# Nanobody mutations against a Spirosoma telluris SbsA Ig-like protein

A tyrosine stands at the head of a strand in the SbsA Ig-like domain-containing protein of Spirosoma telluris, offering a binder both an aromatic ring and backbone to hydrogen-bond with. Around it lie another tyrosine, several basic residues and a hydrophobic patch. All structures and binding outcomes described here were computed, not measured.

Target sequence, possibly one domain of the protein: MIGMAPFENGAQSVSTSTSVVTLRFSQKMDTRYYSFGKGPLGIESMARVKRLLGFSEDAKSFSFELEVKPNQRCQLMIGSSFRNENGDRLKPYLIDFKTID

Starting nanobody: QVQLVESGGGPVEAGGSLRLSCAASGRTRSILSMAWFRQAPGKEREFLSVLLWRADGTSIADSVKGRFTMSRDPAKITVYLQMNGLKPEDTAVYYCAATDLVILSPGSQPEEYNDWGQGTQVTVSS

Predicted starting complex, target first:
Amino acid sequence: MIGMAPFENGAQSVSTSTSVVTLRFSQKMDTRYYSFGKGPLGIESMARVKRLLGFSEDAKSFSFELEVKPNQRCQLMIGSSFRNENGDRLKPYLIDFKTID
Amino acid sequence: QVQLVESGGGPVEAGGSLRLSCAASGRTRSILSMAWFRQAPGKEREFLSVLLWRADGTSIADSVKGRFTMSRDPAKITVYLQMNGLKPEDTAVYYCAATDLVILSPGSQPEEYNDWGQGTQVTVSS
């Protein structure tokens, strides 16, 4: 896991018009495995995954649609089901941000 | 804390159809994905299909693609497995499962599911 777009993790002013998030990985991923879960603040703070757009053709990125409410702290755990083509599991990654609108 | 109850199994002749149902009750607010698995005697549980509960999306195993379809009831916490063109090799106990993860992986594993039903037997005669 090397990054995400269109905002940086920890952002405090994410617009509710943001709809597509893309995760970037340092290696080719096994496209058969992916999961998302709640963060430490529980299900009420979990960013809603509206639609899964899937892996890029080179299997180095994964995109999904979010639906978020205004002025809320949002979390989404990128789960350990993600793994590279060698079966090495992704270290769990917590997306944590706040919306403004 | 989630109770899952499967129904709709039973004997059926090869080429026939069945529709399985799985009703969820209890603390269902935590459910984010629901799935069907099956287990034939002496074999491990096999993933069949998964459906996202609060989003659009389903996934189905290649072994049953084109014959099995997963759907849900928009009015209640119930999912279905429509099974067409049944073959004797489809004989198994069919299980419903639920998880608090967003999963649409065609390779999803039983360990990813928190709650399981007791199963319903499907027996396909030749």

Numbering runs sequentially along each chain, not by an antibody scheme. At the start, the binder's CDR3 lay along the target's Y34-F36 strand, CDR2 met target R48, K50 and L52, and CDR1 touched target I43 and M46. Each mutant was compared with the incumbent, the best design up to that point, which was initially the starting nanobody.

## L104->Y

The CDR3 mutation L104->Y reduced predicted binding. The leucine had rested against target Y34 and L52 while its backbone hydrogen-bonded to Y34. The mutant could not be placed reliably, which suggests that a bulkier, stiffer side chain did not fit beside the strand.

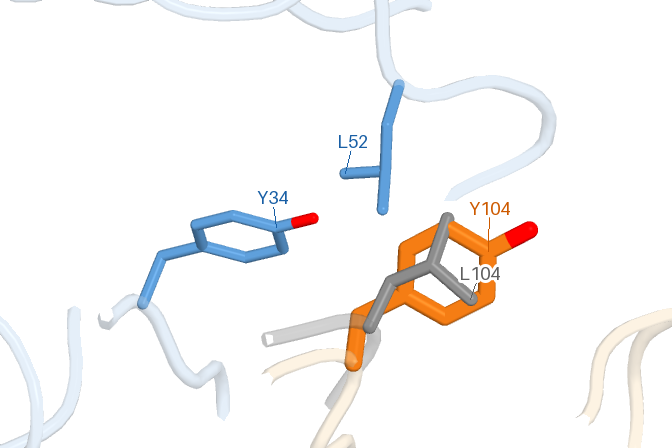
L104->Y beside target Y34 and L52, with the old side chain in gray, the new one in orange and target residues in blue. Here and below, any dashes link polar atoms that lie close in one sampled model; only those that persist from model to model count as bonds in the text.

## G107->D

With G107->D in CDR3, computed binding went down. The glycine had only grazed target R32 and Y33, and the aspartate left no dependable model of the complex. The loop as it stood may have been unable to position the carboxylate, though such faint contacts explain little.

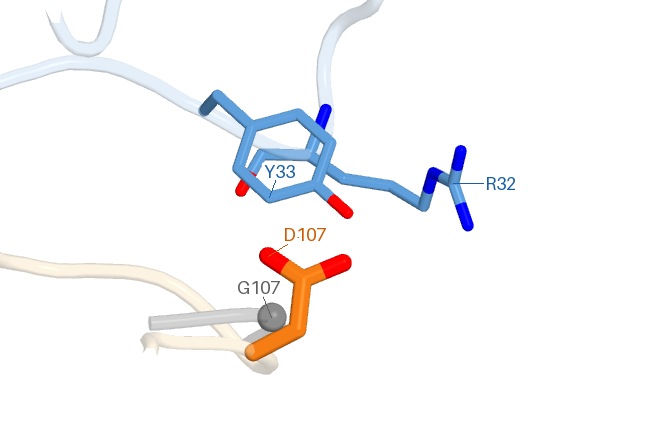
G107->D near target R32 and Y33, with the mutant laid onto the earlier design's pose.

## L101->D

L101->D, also in CDR3, was predicted to diminish binding. The leucine had lain against target S35, and without it the binding mode became uncertain. A charge pressed against the strand would probably shed water without finding a compensating partner.

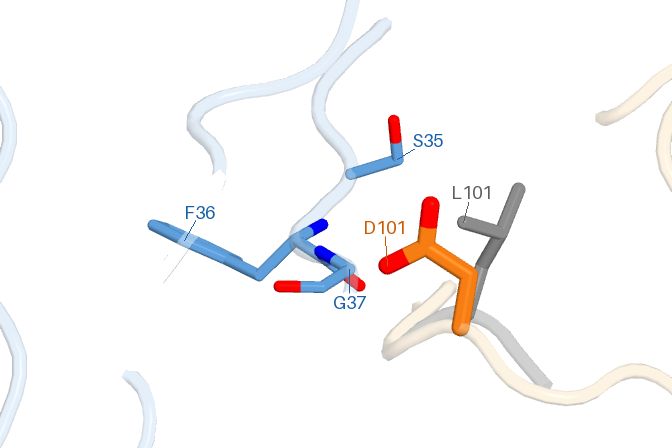
L101->D by target S35, F36 and G37, with the mutant superimposed on the earlier design's pose.

## S105->D

Predicted binding was reduced by S105->D. This CDR3 serine had hydrogen-bonded to the backbone of target R32 and Y34, whereas the mutant yielded no trustworthy complex. A hydroxyl can donate a hydrogen bond to a backbone carbonyl and a carboxylate cannot, which may account for the loss.

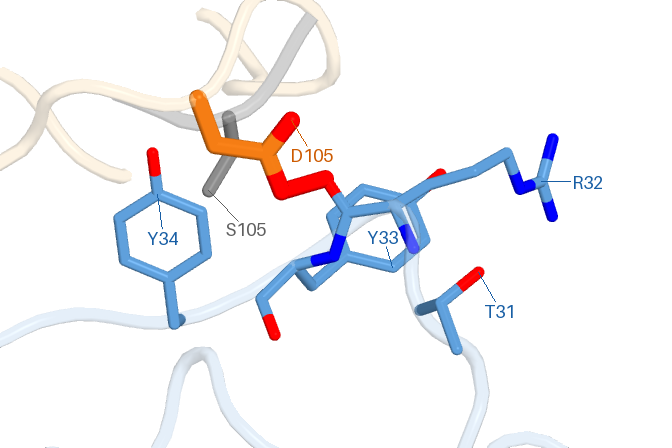
S105->D alongside target T31, R32, Y33 and Y34.

## G107->S

G107->S left predicted binding essentially unchanged, and the incumbent stayed. Where glycine had hardly reached the target, serine settled against its Y33. Binder S105 meanwhile traded its hydrogen bond to the target Y34 backbone for packing against that residue. A small side chain was evidently tolerated here, with no net gain.

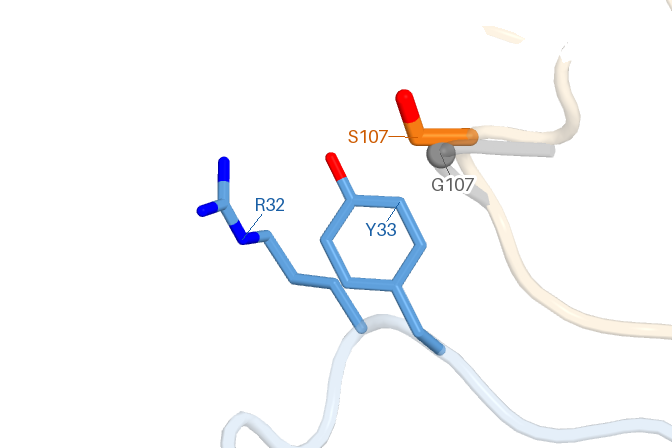
G107->S next to target R32 and Y33.

## D100->L

Computed binding fell with D100->L. The CDR3 aspartate had formed a salt bridge with target K38, and the leucine mutant found no convincing position on the target. A hydrocarbon side chain offers nothing to the lysine's charge, the likely cause.

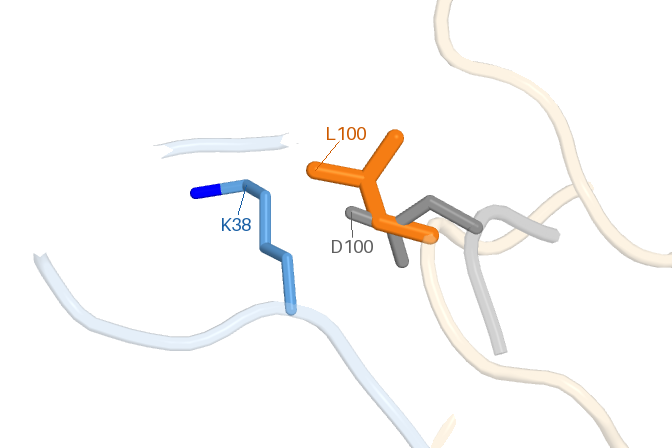
D100->L opposite target K38.

## E112->Q

After E112->Q in CDR3, predicted binding was about the same, so the mutation was not kept. Glutamine preserved the glutamate's hydrogen bond to target S81, implying that this contact needed no charge. Binder V102 gained contact with target L52, and binder G107 formed a backbone hydrogen bond with the backbone of target R32. Binder S105 again swapped its bond to target Y34 for packing.

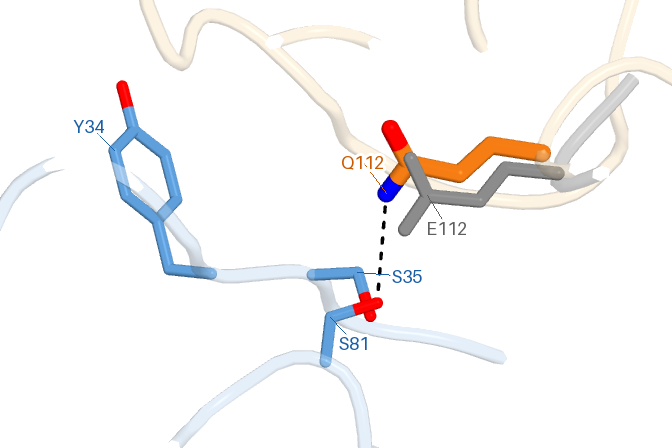
E112->Q with target Y34, S35 and S81.

## L32->P

The CDR1 mutation L32->P was predicted to diminish binding. The leucine had covered target I43 and M46, and no clear binding mode emerged with proline. Its ring restricts the backbone and reaches less far, so it may have bent the loop or fallen short of the patch.

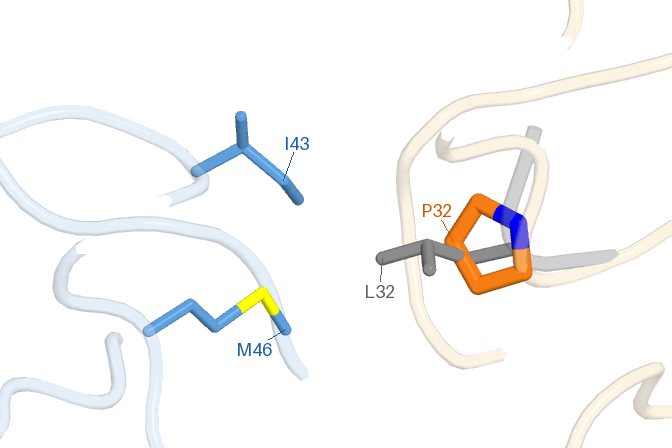
L32->P near target I43 and M46, with the mutant overlaid on the earlier design's pose.

## D100->N

D100->N reduced predicted binding. Asparagine is nearly the same shape as aspartate but cannot form the salt bridge to target K38, and the complex was no longer modelled with confidence. This pointed to the negative charge itself as the useful feature.

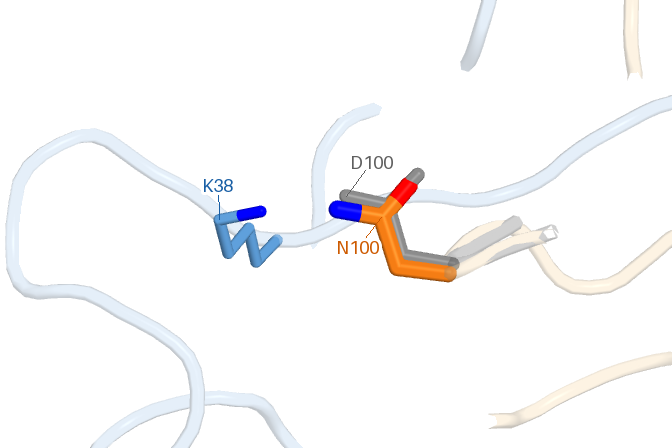
D100->N and target K38, with the mutant placed on the earlier design's pose.

## A55->P

In CDR2, A55->P sent computed binding down. The alanine had sat against target K50, while the neighboring binder D56 paired backbone to backbone with that lysine. The mutant's placement was unreliable, perhaps because proline distorted this stretch of the loop.

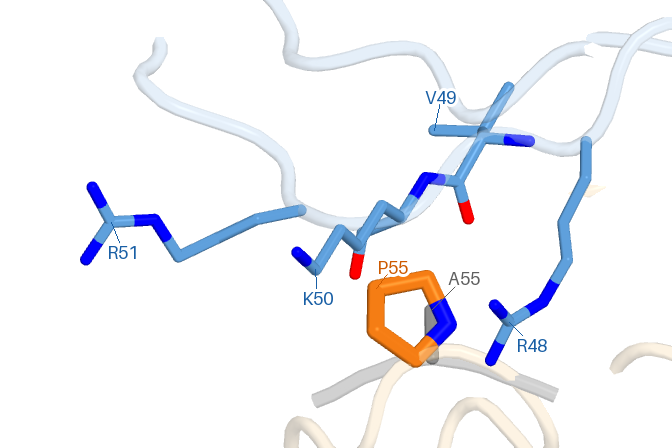
A55->P beside target R48, V49, K50 and R51, with the mutant set onto the earlier design's pose.

## S105->I

Predicted binding dropped with S105->I. Isoleucine lacks the hydroxyl with which serine could bond to the backbone of target R32 and Y34, and no credible complex resulted. Since aspartate had also fared poorly, the position seemed to suit a small, neutral, polar residue.

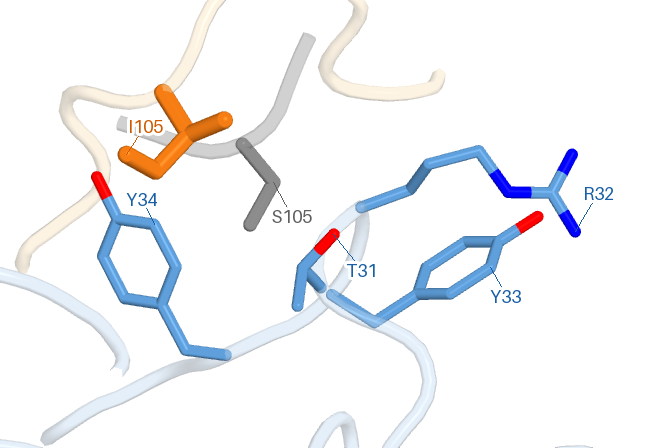
S105->I against target T31, R32, Y33 and Y34.

## D100->H

D100->H was predicted to diminish binding. Histidine is larger than aspartate and either neutral or positive, so it could not replace the salt bridge with target K38, and the mutant's orientation was unresolved. Leucine, asparagine and histidine differ widely, but all lack the acid.

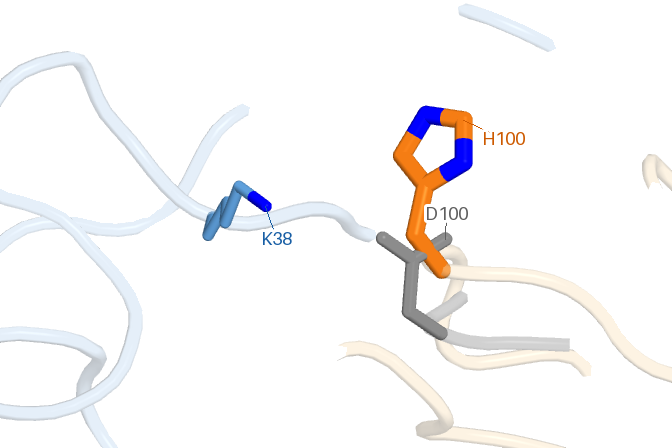
D100->H facing target K38.

## L104->P

Computed binding went down with L104->P. The leucine's packing against target Y34 and L52, and its backbone hydrogen bond to Y34, gave way to an uncertain model. Proline has no amide hydrogen and locks the backbone, either of which could have disturbed pairing with the strand.

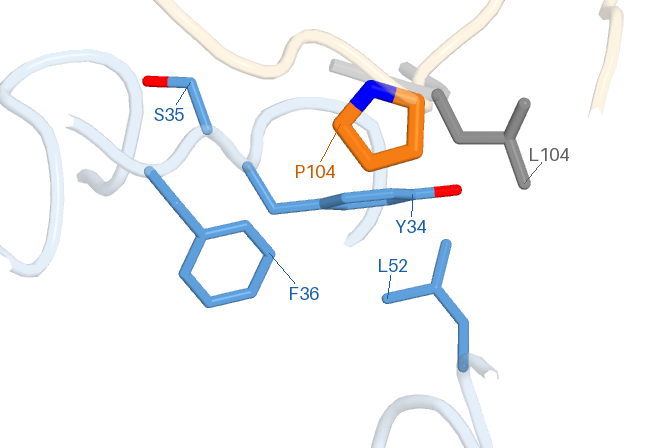
L104->P by target Y34, S35, F36 and L52.

## L104->G

L104->G improved predicted binding, and this mutant became the incumbent. Glycine gave up the side-chain contacts with target Y34 and L52 but kept the backbone hydrogen bond to Y34. Binder V102 now touched target L52, while binder S105 lost its bond to the target Y34 backbone.

Taken with the tyrosine and proline results, this suggested that position 104 served mainly through its backbone. Less bulk and more flexibility may have let CDR3 lie more comfortably along the strand.

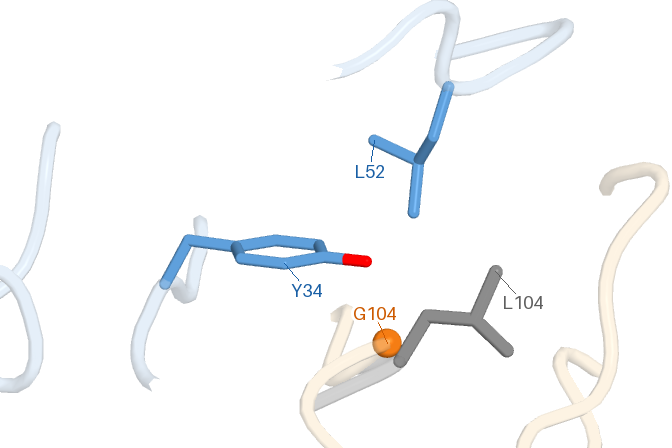
L104->G with target Y34 and L52.

## G107->D

Made on the incumbent carrying G104, G107->D greatly improved predicted binding and was carried forward. In place of glycine's glancing contact with target R32 and Y33, the aspartate lay against Y33 and hydrogen-bonded to it, a pairing well suited to a carboxylate and a tyrosine.

The interface shifted too. Binder G104 now paired backbone to backbone with target Y34, binder I103 met target S35, and the binder's L52 reached target Y34. Binder A55 and D56 let go of target K50, and binder V102 left target L52.

The same mutation had reduced predicted binding in the starting nanobody, which differed only in having L104. Its value therefore depended on that position, plausibly because glycine let the loop bring the aspartate to Y33.

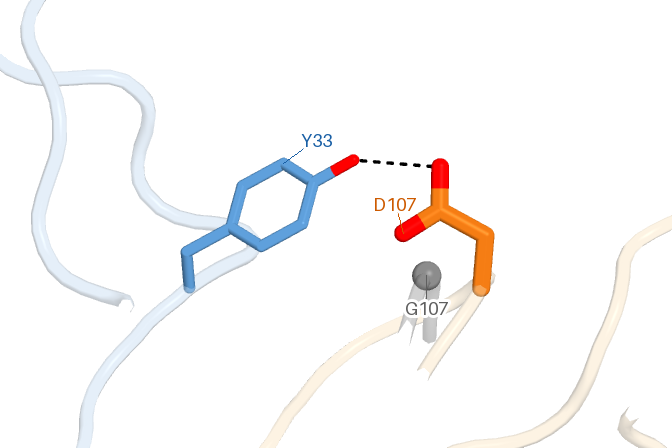
G107->D at target Y33, with the old binder laid onto the new pose.

## R54->Y

Predicted binding held roughly steady with R54->Y in CDR2, and the incumbent was retained. The arginine's backbone had hydrogen-bonded to target R48, whereas the tyrosine leaned against that residue instead. Aromatic rings often pair well with arginine, but the exchange appeared to be an even one.

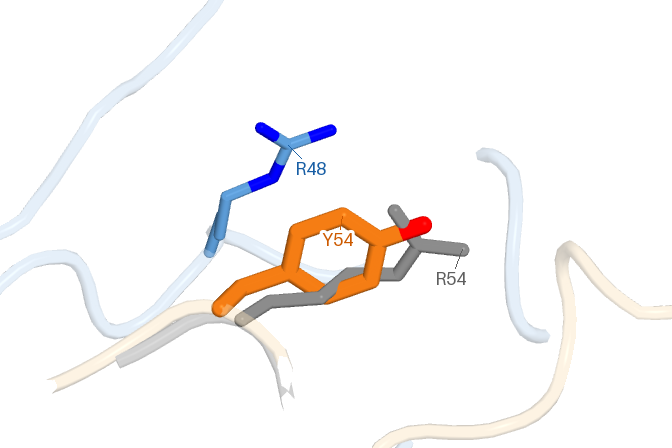
R54->Y next to target R48.

## L32->E

L32->E made no real difference to computed binding and was not adopted. The incumbent's CDR1 leucine had touched target M46. Glutamate kept that contact and also reached target R48, forming a salt bridge.

Binder R54, however, lost its backbone hydrogen bond to target R48 and lay against it, bringing like charges together. Binder A55 gained contact with target V49, and binder I103 left target S35. These changes may have cancelled the benefit of the salt bridge.

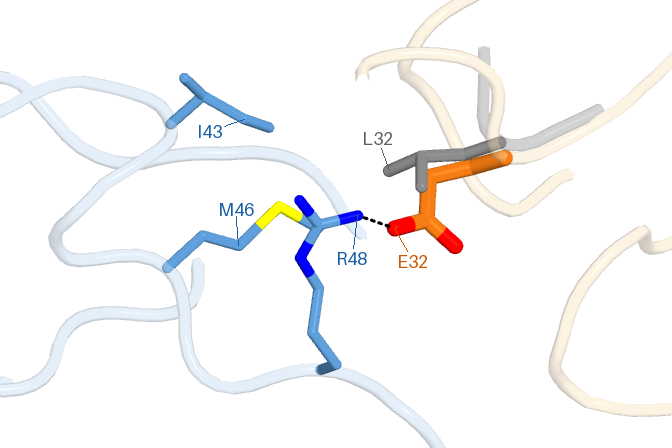
L32->E among target I43, M46 and R48.

## The resulting design

The best design carried L104->G/G107->D. Its predicted binding was greatly improved over the start, and its interface was modelled with confidence.

Final nanobody: QVQLVESGGGPVEAGGSLRLSCAASGRTRSILSMAWFRQAPGKEREFLSVLLWRADGTSIADSVKGRFTMSRDPAKITVYLQMNGLKPEDTAVYYCAATDLVIGSPDSQPEEYNDWGQGTQVTVSS

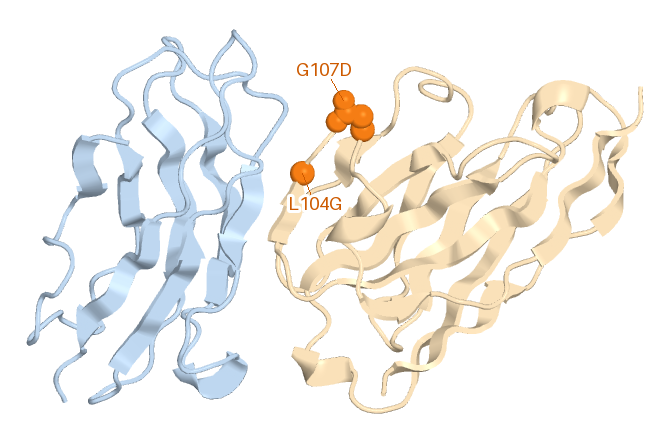
The whole final complex, with the target in pale blue, the binder in pale orange and side chains that differ from the start as orange spheres.

## What the target wanted

The predictions favored a CDR3 paired with the target's Y34-F36 strand and held by an acid on either side. Binder V102 and G104 bonded backbone to backbone with target F36 and Y34, with V102 also lying against F36 and binder I103 against target S35. Binder D100 supplied the negative charge for target K38, and binder D107 hydrogen-bonded to target Y33, helping only once position 104 was glycine. Binder S105 and P106 also lay against target Y33, with P106 reaching target R32.

The other loops added support: the binder's L52 gave hydrophobic contact with target Y34 and L52, the backbone of binder R54 bonded to target R48, and binder L32 met target M46. Tyrosine at 54 and glutamate at 32 were tolerated without predicted gain, as was glutamine at 112 in the starting design.

The predictions argued against removing the charge at binder position 100, putting tyrosine at 104, aspartate at 101, aspartate or isoleucine at 105, or proline at 32, 55 or 104. All of these were tested only in the starting nanobody, and position 107 showed that such a verdict could change with a nearby mutation. Above all, the predictions favored glycine at 104 together with aspartate at 107, with the acid at 100 preserved.